# Editing a nanobody against a YolD-like protein

The target is a YolD-like protein from Lacticaseibacillus.

Target sequence: MDMQKSTLSRVEETIRSSYRQIFAIDEPAVEMPQNQVNLFAERALQQHMMVGVTFRNQEHSVVGRFTHQLNASTYLLHDQAKNLDQLVPLAQCTFIQRLD

Starting nanobody, numbered sequentially along the chain: QVQLQESGGGLVAAGGSLRLSCAASGNISSFYSTGWYRQAPGKERELVASIFRDGDIDYADSVKGRFTISRDNAKNTVYLAMASLKPEDTAVYYCAAVISEDDDDDYSAGSFRMYWGQGTQVTVSS

Predicted complex (target, then binder):
Amino acid sequence: MDMQKSTLSRVEETIRSSYRQIFAIDEPAVEMPQNQVNLFAERALQQHMMVGVTFRNQEHSVVGRFTHQLNASTYLLHDQAKNLDQLVPLAQCTFIQRLD
Amino acid sequence: QVQLQESGGGLVAAGGSLRLSCAASGNISSFYSTGWYRQAPGKERELVASIFRDGDIDYADSVKGRFTISRDNAKNTVYLAMASLKPEDTAVYYCAAVISEDDDDDYSAGSFRMYWGQGTQVTVSS
């Protein structure tokens, strides 16, 4: 609810429907602990993983690759379909899943 | 469209100091962030230091206490003061800016683009 019409909401409509339906329908919504989110983001960046990222208070997720870290708690995710980056503040992430 | 130009690199002895400059063609006070990254031979480009529009600053652990990022909004320039340099700091240093591609003031939902300078070589001799 507190998520603004911000980076997350604008990207969601373009790529979210297939990932959301697979994820939301068949599995319970379990939040990853913050330390696991942080560690997984670091690994996903280093290994150039394709990931799906779910944000707090949002049913939508974003799909792409982490490209750069902006500080200890914020990454950029590149959405190849839009050829644009979006911010991923890790404190707002509740789940990160490798897709490739 | 933003252009970034680094300067101030060079050869320096271990324990020495350098100051890198990144001159921007745009108004740096409006950038979401500006940062310094480095790439050593055979390694991935890594974050060194970042300064955000709100003034928040972050450093990689490997440079904390030795490097200082700052900016001068009037000169549209971001600096990296590097002290106590080590051979492990040898790399090409890149300035990068993260800029909103939307007219919307809400950066948490918008789209961004990262712009890069050409890089400046820093070589620290032992």
């Amino acid at each position: 609810m507190d998520m603004q019409k911000s980076t997350l909401s604008r990207v969601e409509e373009t790529i979210r429907s297939s990932y959301r339906q697979i994820f939301a329908i068949d599995e319970p919504a379990v939040e990853m602990p913050q330390n696991q989110v942080n560690l997984f983001a670091e690994r996903a960046l280093q290994q150039h993983m394709m990931v799906g990222v779910t944000f707090r208070n949002q049913e939508h997720s974003v799909v792409g690759r982490f490209t750069h870290q902006l500080n200890a708690s914020t990454y950029l995710l590149h959405d190849q379909a839009k050829n644009l980056d979006q911010l991923v503040p890790l404190a707002q992430c509740t789940f990160i899943q490798r897709l490739d | 469209q933003v252009q970034l130009q680094e300067s101030g690199g060079g050869l320096v002895a271990a324990g020495g100091s350098l100051r890198l400059s990144c001159a921007a063609s745009g108004n740096i006070s409006s950038f979401y962030s500006t940062g310094w990254y480095r790439q050593a031979p055979g390694k991935e480009r890594e974050l060194v230091a970042s300064i955000f529009r709100d003034g928040d600053i972050d450093y990689a652990d490997s440079v904390k206490g030795r490097f200082t990022i700052s900016r001068d909004n009037a000169k549209n320039t971001v600096y990296l003061a590097m002290a106590s340099l080590k051979p492990e700091d040898t790399a090409v240093y890149y300035c990068a800016a993260v800029i909103s591609e939307d007219d919307d003031d809400d950066y948490s939902a918008g789209s961004f683009r990262m712009y890069w300078g050409q890089g400046t070589q820093v070589t620290v001799s032992s």

Every structure and effect described here rests on a model's prediction, not on measurement.

## Trial 1

With the binder edits Asp58→Asn, Ala109→Tyr and Ser111→Ile, predicted binding is much weaker than for the starting nanobody. Originally, Asp58 in CDR2 rests against target Asn71 and hydrogen-bonds to the backbone of target Ala72. In CDR3, Ser111 meets target Leu84, while Ala109 has no stable partner. The variant cannot be placed reliably, so no single edit can be blamed. The starting nanobody remains the working design.

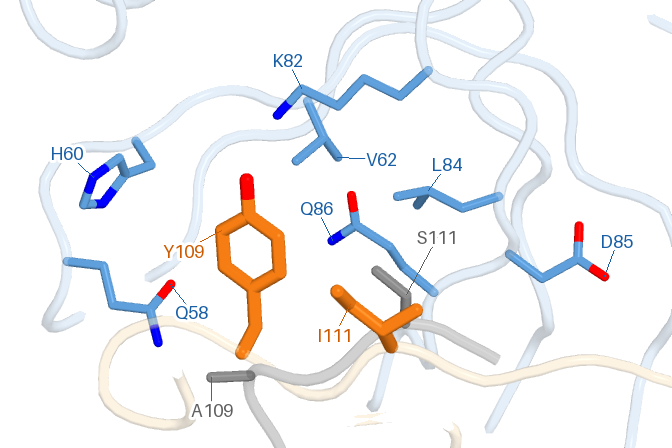
Ala109→Tyr and Ser111→Ile near target Leu84, Asp85 and Gln86, with old side chains gray, new ones orange and target residues blue. In every panel, a dashed line is a polar contact in that particular model; the discussion ignores those that don't recur across predictions.

## Trial 2

Tyr107→His, in CDR3, is predicted to be harmless but brings no gain and is not kept. The tyrosine only grazes target Leu87, which may explain why losing that contact costs little even though the binder shifts.

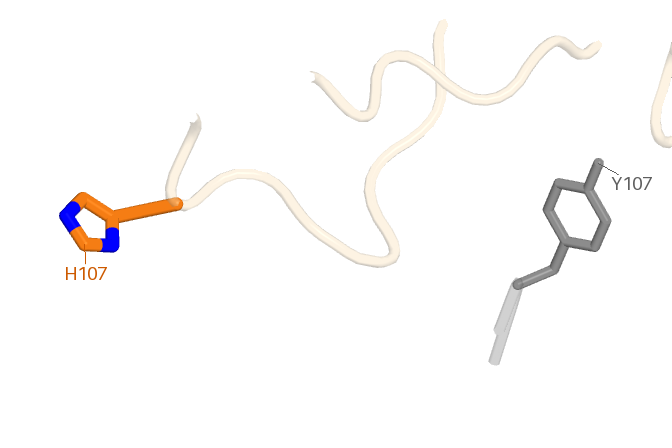
Tyr107→His, with the old binder overlaid on the new pose and no target residue near enough to draw.

## Trial 3

Ser100→Asn, Ala109→Leu and Met114→Trp make the nanobody much less likely to bind, by the model. Of the original CDR3 residues, only Met114 steadily engages the target, at His68 and Leu76. A rigid indole may not fit where flexible methionine does, but the edits are not separated and no dependable structure results.

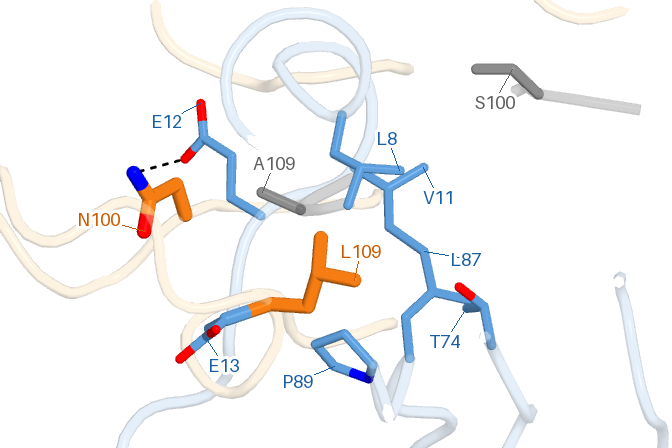
Ala109→Leu and Ser100→Asn, with target residues including Thr74, Leu87 and Pro89.

## Trial 4

Tyr32→Val, Ser50→Asn and Phe52→Ile together weaken predicted binding. Tyr32 in CDR1 covers target Leu70 and Leu87, and Phe52 in CDR2 covers target Leu70 and Asn71. Valine loses its contacts and isoleucine keeps only faint ones, whereas Asn50 preserves the hydrogen bond to the target's Leu70 backbone. Removing two rings from this leucine surface probably outweighs a new contact between binder Phe112 and target Gln86.

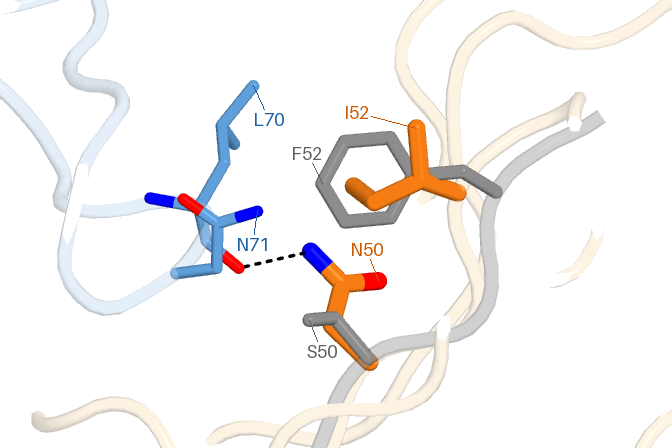
Phe52→Ile and Ser50→Asn beside target Leu70 and Asn71.

## Trial 5

The combination Ser50→Ala, Gly110→Tyr and Ser111→Lys is predicted to be very harmful. Alanine lacks the hydroxyl that bonds to the backbone of target Leu70, and the other edits add bulk where small residues lie along target Leu84 to Gln86. Either could matter, but the model finds no convincing arrangement to examine.

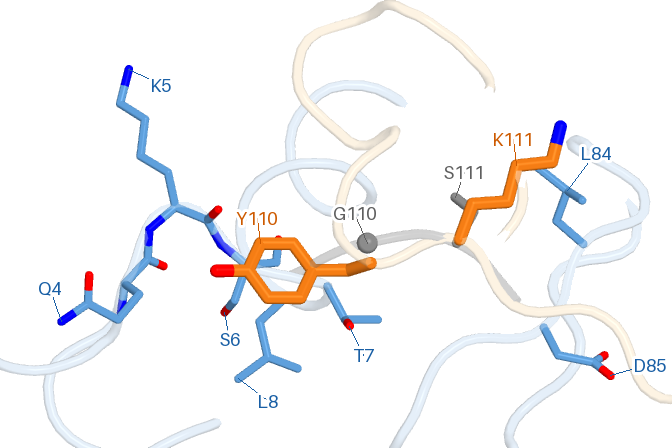
Gly110→Tyr and Ser111→Lys overlaid on the earlier pose, with target residues including Leu8, Leu84 and Asp85.

## Trial 6

Predicted binding is far weaker with Val98→Tyr, Phe112→Trp and Met114→Ile. All three alter hydrophobic CDR3 contacts: Val98 with target Leu70 and Leu76, Phe112 with target Asp85 and Leu87, and Met114 with target His68 and Leu76. Phe112 also pairs backbones with target Asp85. Two larger side chains may overcrowd this patch, although the variant's placement is uncertain.

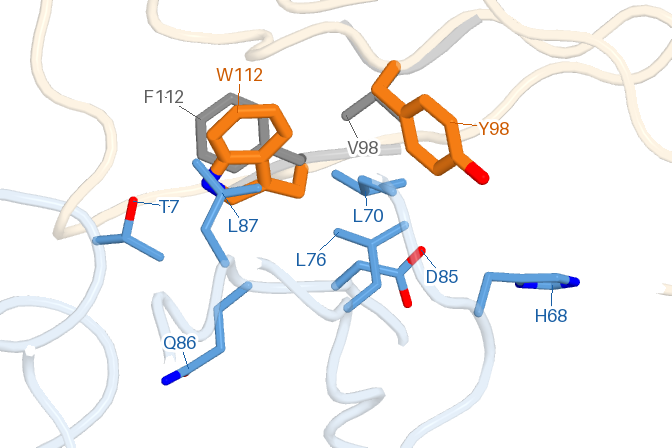
Phe112→Trp and Val98→Tyr overlaid on the earlier pose, near target Leu70, Leu76, Asp85 and Leu87.

## Trial 7

Tyr32→Trp, Asp104→Val and Met114→Gln leave the nanobody far less likely to bind, by the model. Asp104 has no lasting contact to lose. The other edits enlarge the ring over target Leu70 and Leu87 and replace the methionine beside target His68 and Leu76. Without a trustworthy structure, the cause stays open.

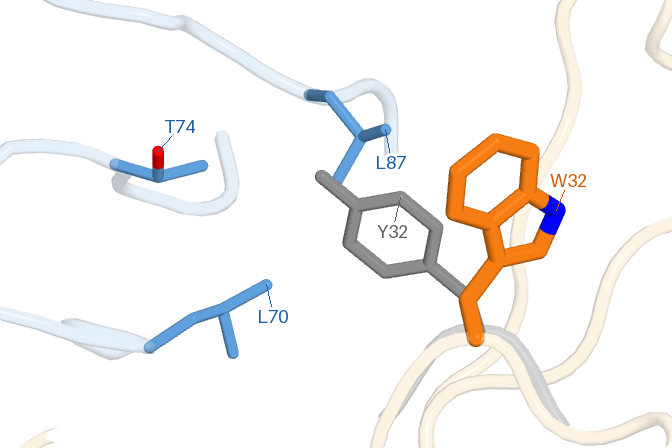
Tyr32→Trp overlaid on the earlier pose, with target Leu70, Thr74 and Leu87.

## Trial 8

Ser100→Asn alone makes predicted binding much stronger. Neither side chain steadily touches the target, but the binder shifts and its Ala109 gains a backbone-to-backbone hydrogen bond with target Leu87. The effect seems indirect: asparagine may favor a CDR3 shape that pairs better with the target strand. Asn100 enters the working design.

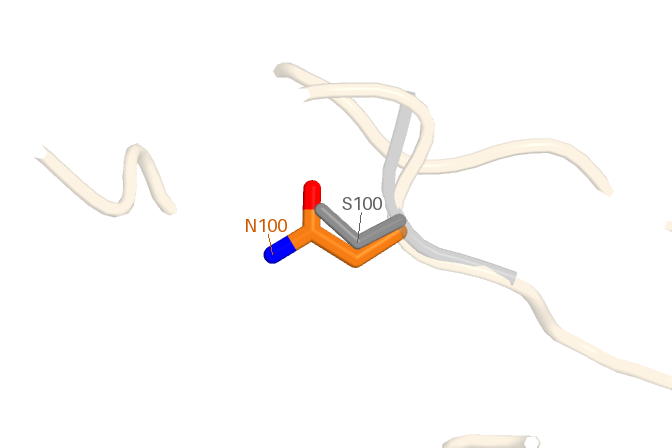
Ser100→Asn, with no target residue near enough to draw.

## Trial 9

Gly110→Asn is predicted to be harmful relative to the new working design. Glycine skims target Lys82, Leu84, Asp85 and Gln86, while asparagine settles against Gln86. That firmer contact may not repay the loss of glycine's compactness and backbone freedom.

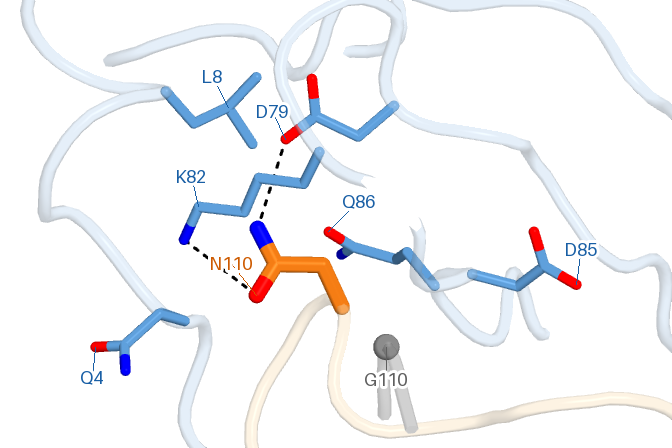
Gly110→Asn, with target residues including Lys82, Asp85 and Gln86.

## Trial 10

With Tyr107→Lys, predicted binding is weaker. The light contact with target Leu87 disappears, as does the backbone bond between that leucine and binder Ala109. Histidine is tolerated in trial 2, before this bond exists, so the cost plausibly comes from disturbing the loop's pairing.

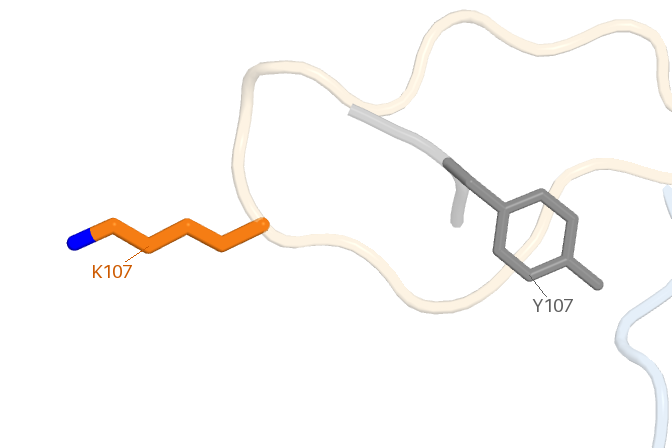
Tyr107→Lys, with the old binder overlaid on the new pose and no target residue within drawing range.

## Trial 11

Gly110→Thr makes binding much less likely, by the model. Threonine only brushes target Asp85 and Gln86, and binder Ala109 again loses its bond to target Leu87. A branched side chain may restrict a backbone shape that glycine adopts easily.

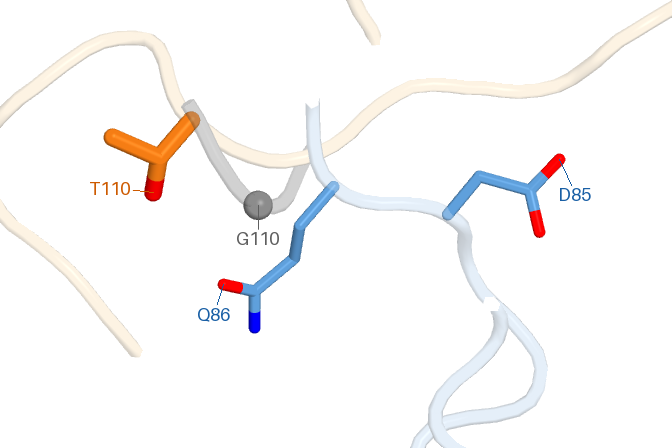
Gly110→Thr beside target Asp85 and Gln86.

## Trial 12

Together, Tyr32→Phe, Ala109→Tyr and Met114→Asp are predicted to be very harmful. They strip a hydroxyl from the ring over target Leu70 and Leu87, enlarge the residue paired with target Leu87, and put a charge beside target His68 and Leu76. No reliable complex emerges to show which change matters.

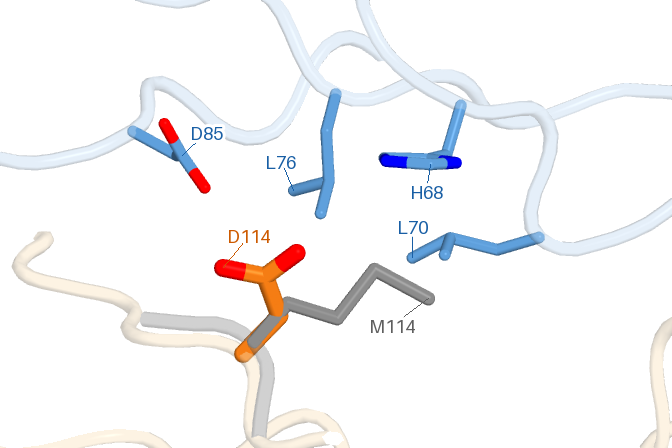
Met114→Asp overlaid on the earlier pose, among target His68, Leu70, Leu76 and Asp85.

## Trial 13

With Ile99→Val, Ala109→Tyr and Met114→Asp, predicted binding is stronger, and all three join the working design. Tyr109 keeps the backbone pairing with target Leu87, now also lies against that leucine, and bonds through its backbone to target Gln86. Asp114 still meets target His68 and Leu76 and adds a backbone hydrogen bond to target Asp85, despite their like charges. In the binder framework, Arg45 gains a bond to the backbone of target Thr67, while Leu47 leaves target Leu70.

Position 99 has no steady contact before or after. This variant differs from that of trial 12 only in having Tyr32 and Val99, so one or both appear important in this setting, but no single edit can take the credit.

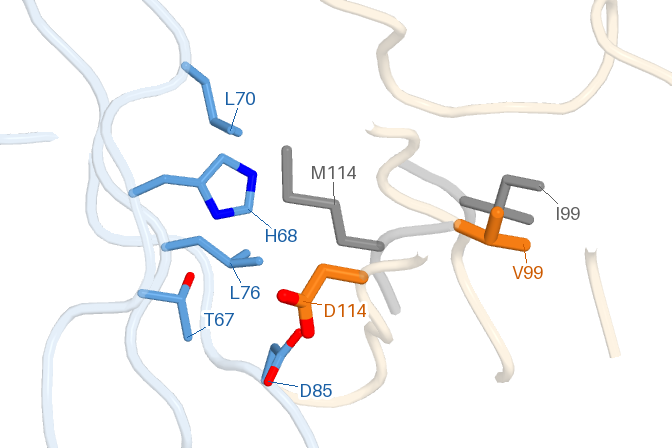
Met114→Asp and Ile99→Val, with target Thr67, His68, Leu70, Leu76 and Asp85.

## Trial 14

Gly110→Tyr greatly weakens predicted binding. Tyrosine bonds through its backbone to target Gln86, which glycine only skims, but the binder moves and its Arg45 loses the bond to target Thr67. As with asparagine and threonine, a side chain here seems to conflict with the loop's fit.

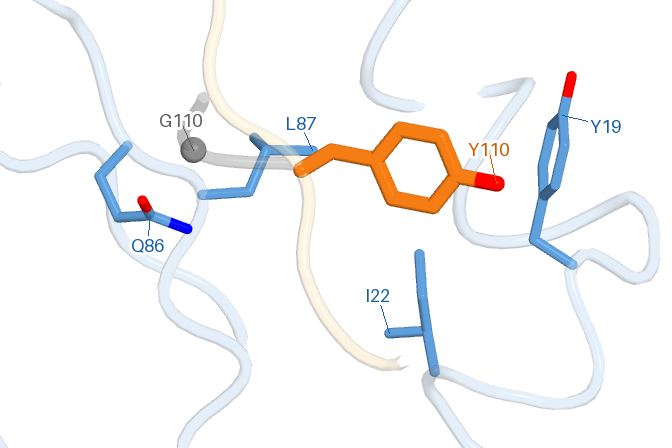
Gly110→Tyr, with the old binder overlaid on the new pose, near target Tyr19, Ile22, Gln86 and Leu87.

## Trial 15

Tyr32→Phe, Ser33→Trp and Ser108→Pro make the nanobody much less likely to bind, by the model. Trp33 covers target Leu70 and bonds to its backbone, while Phe32 retains only target Leu87. Pro108 reaches target Phe55 and Gln58. Despite these and other new contacts, binder Arg45 and Asp58 lose their bonds to the backbone of target Thr67 and Ala72, apparently a poor exchange.

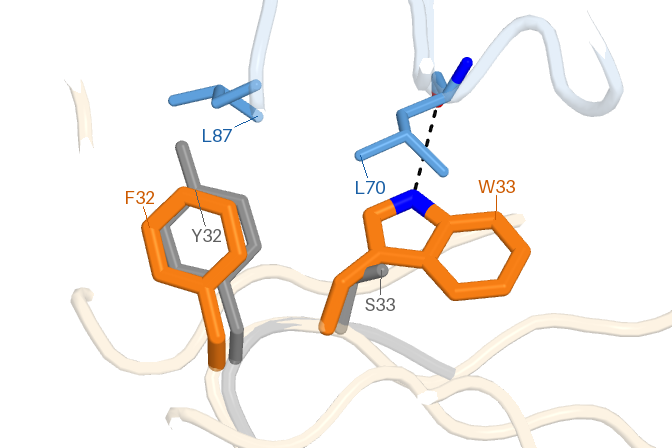
Tyr32→Phe and Ser33→Trp beside target Leu70 and Leu87.

## Trial 16

On its own, Ser33→Trp is predicted to be very harmful. Tryptophan again engages target Leu70, which serine hardly reaches, but binder Tyr32 and Phe52 both lose that leucine, and binder Leu47 trades target Asn71 for it. The indole seems to displace the rings already serving this surface.

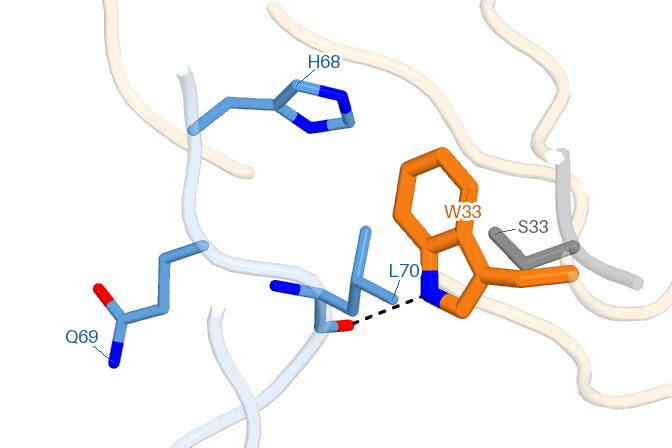
Ser33→Trp with target His68, Gln69 and Leu70.

## Trial 17

Predicted binding is far weaker with Val98→Tyr. Valine nestles against target Leu70 and Leu76, where a large ring with a polar tip probably lacks room, and the variant has no dependable placement. This edit could be enough to explain trial 6.

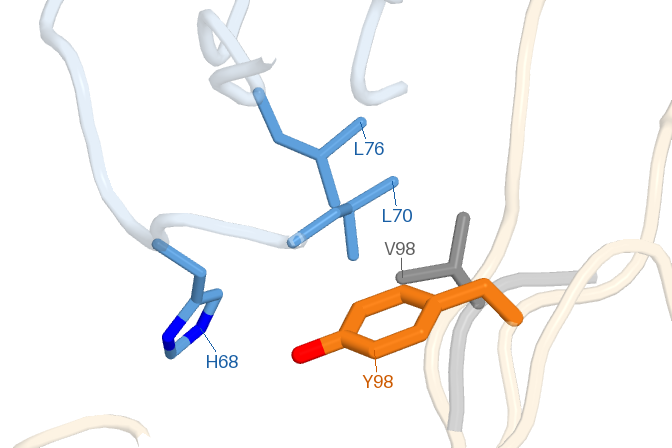
Val98→Tyr near target His68, Leu70 and Leu76.

## Trial 18

Asp56→Glu, Asp58→Asn and Asp114→Phe make binding far less likely, by the model. Position 56 still has no stable partner, and Phe114 keeps the aspartate's contacts without its charge. Asn58 stays against target Asn71 but loses the bond to the Ala72 backbone, perhaps because an amide is a weaker acceptor than a carboxylate. Binder Tyr37 loses its contact with target His68, and binder Arg45 and Ser111 lose their bonds to target Thr67 and Asp85. The edits' separate shares are unknown.

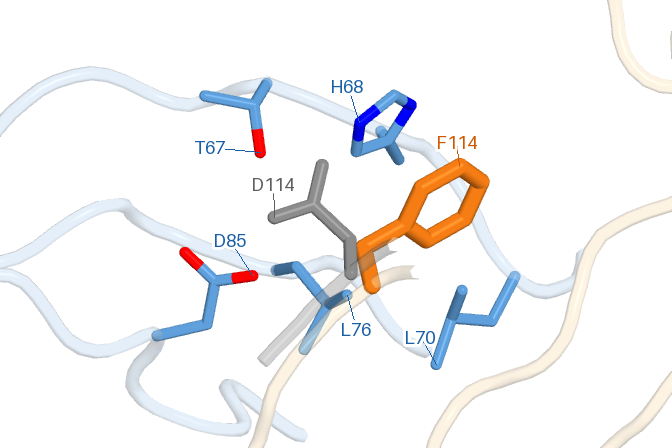
Asp114→Phe among target Thr67, His68, Leu70, Leu76 and Asp85.

## What the predictions favor

The best design is that of trial 13, carrying Ile99→Val, Ser100→Asn, Ala109→Tyr and Met114→Asp. Its predicted binding is much stronger than that of the starting nanobody, and its interface is modelled with confidence.

Final sequence: QVQLQESGGGLVAAGGSLRLSCAASGNISSFYSTGWYRQAPGKERELVASIFRDGDIDYADSVKGRFTISRDNAKNTVYLAMASLKPEDTAVYYCAAVVNEDDDDDYSYGSFRDYWGQGTQVTVSS

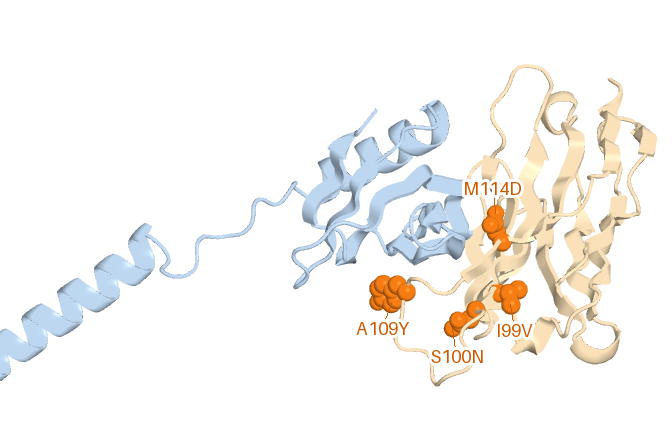
The final complex, with the target pale blue, the binder pale orange and side chains that differ from the start as orange spheres.

The predictions favor a binder that covers target Leu70, Leu76 and Leu87 with aromatic rings at binder positions 32, 52, 109 and 112 and a compact valine at 98. They also favor hydrogen bonds to the target's backbone. The polar side chains of binder Arg45, Tyr37, Ser50 and Asp58 reach target Thr67, Gln69, Leu70 and Ala72, respectively, and binder Arg113 reaches target Asn83. The binder's own backbone at 109, 111 and 112 pairs with target Leu87 and Asp85.

That pairing appears best supported by binder Asn100, Tyr107 and Gly110, which themselves hardly touch the target. Beside target His68, which binder Trp116 also covers, position 114 accepts methionine, or aspartate in the company of Tyr32, Val99 and Tyr109. The predictions disfavor a side chain at 110, a bulky ring at 33 or 98, lysine at 107, and combinations that remove the rings at 32 and 52 or trade backbone hydrogen bonds for extra bulk.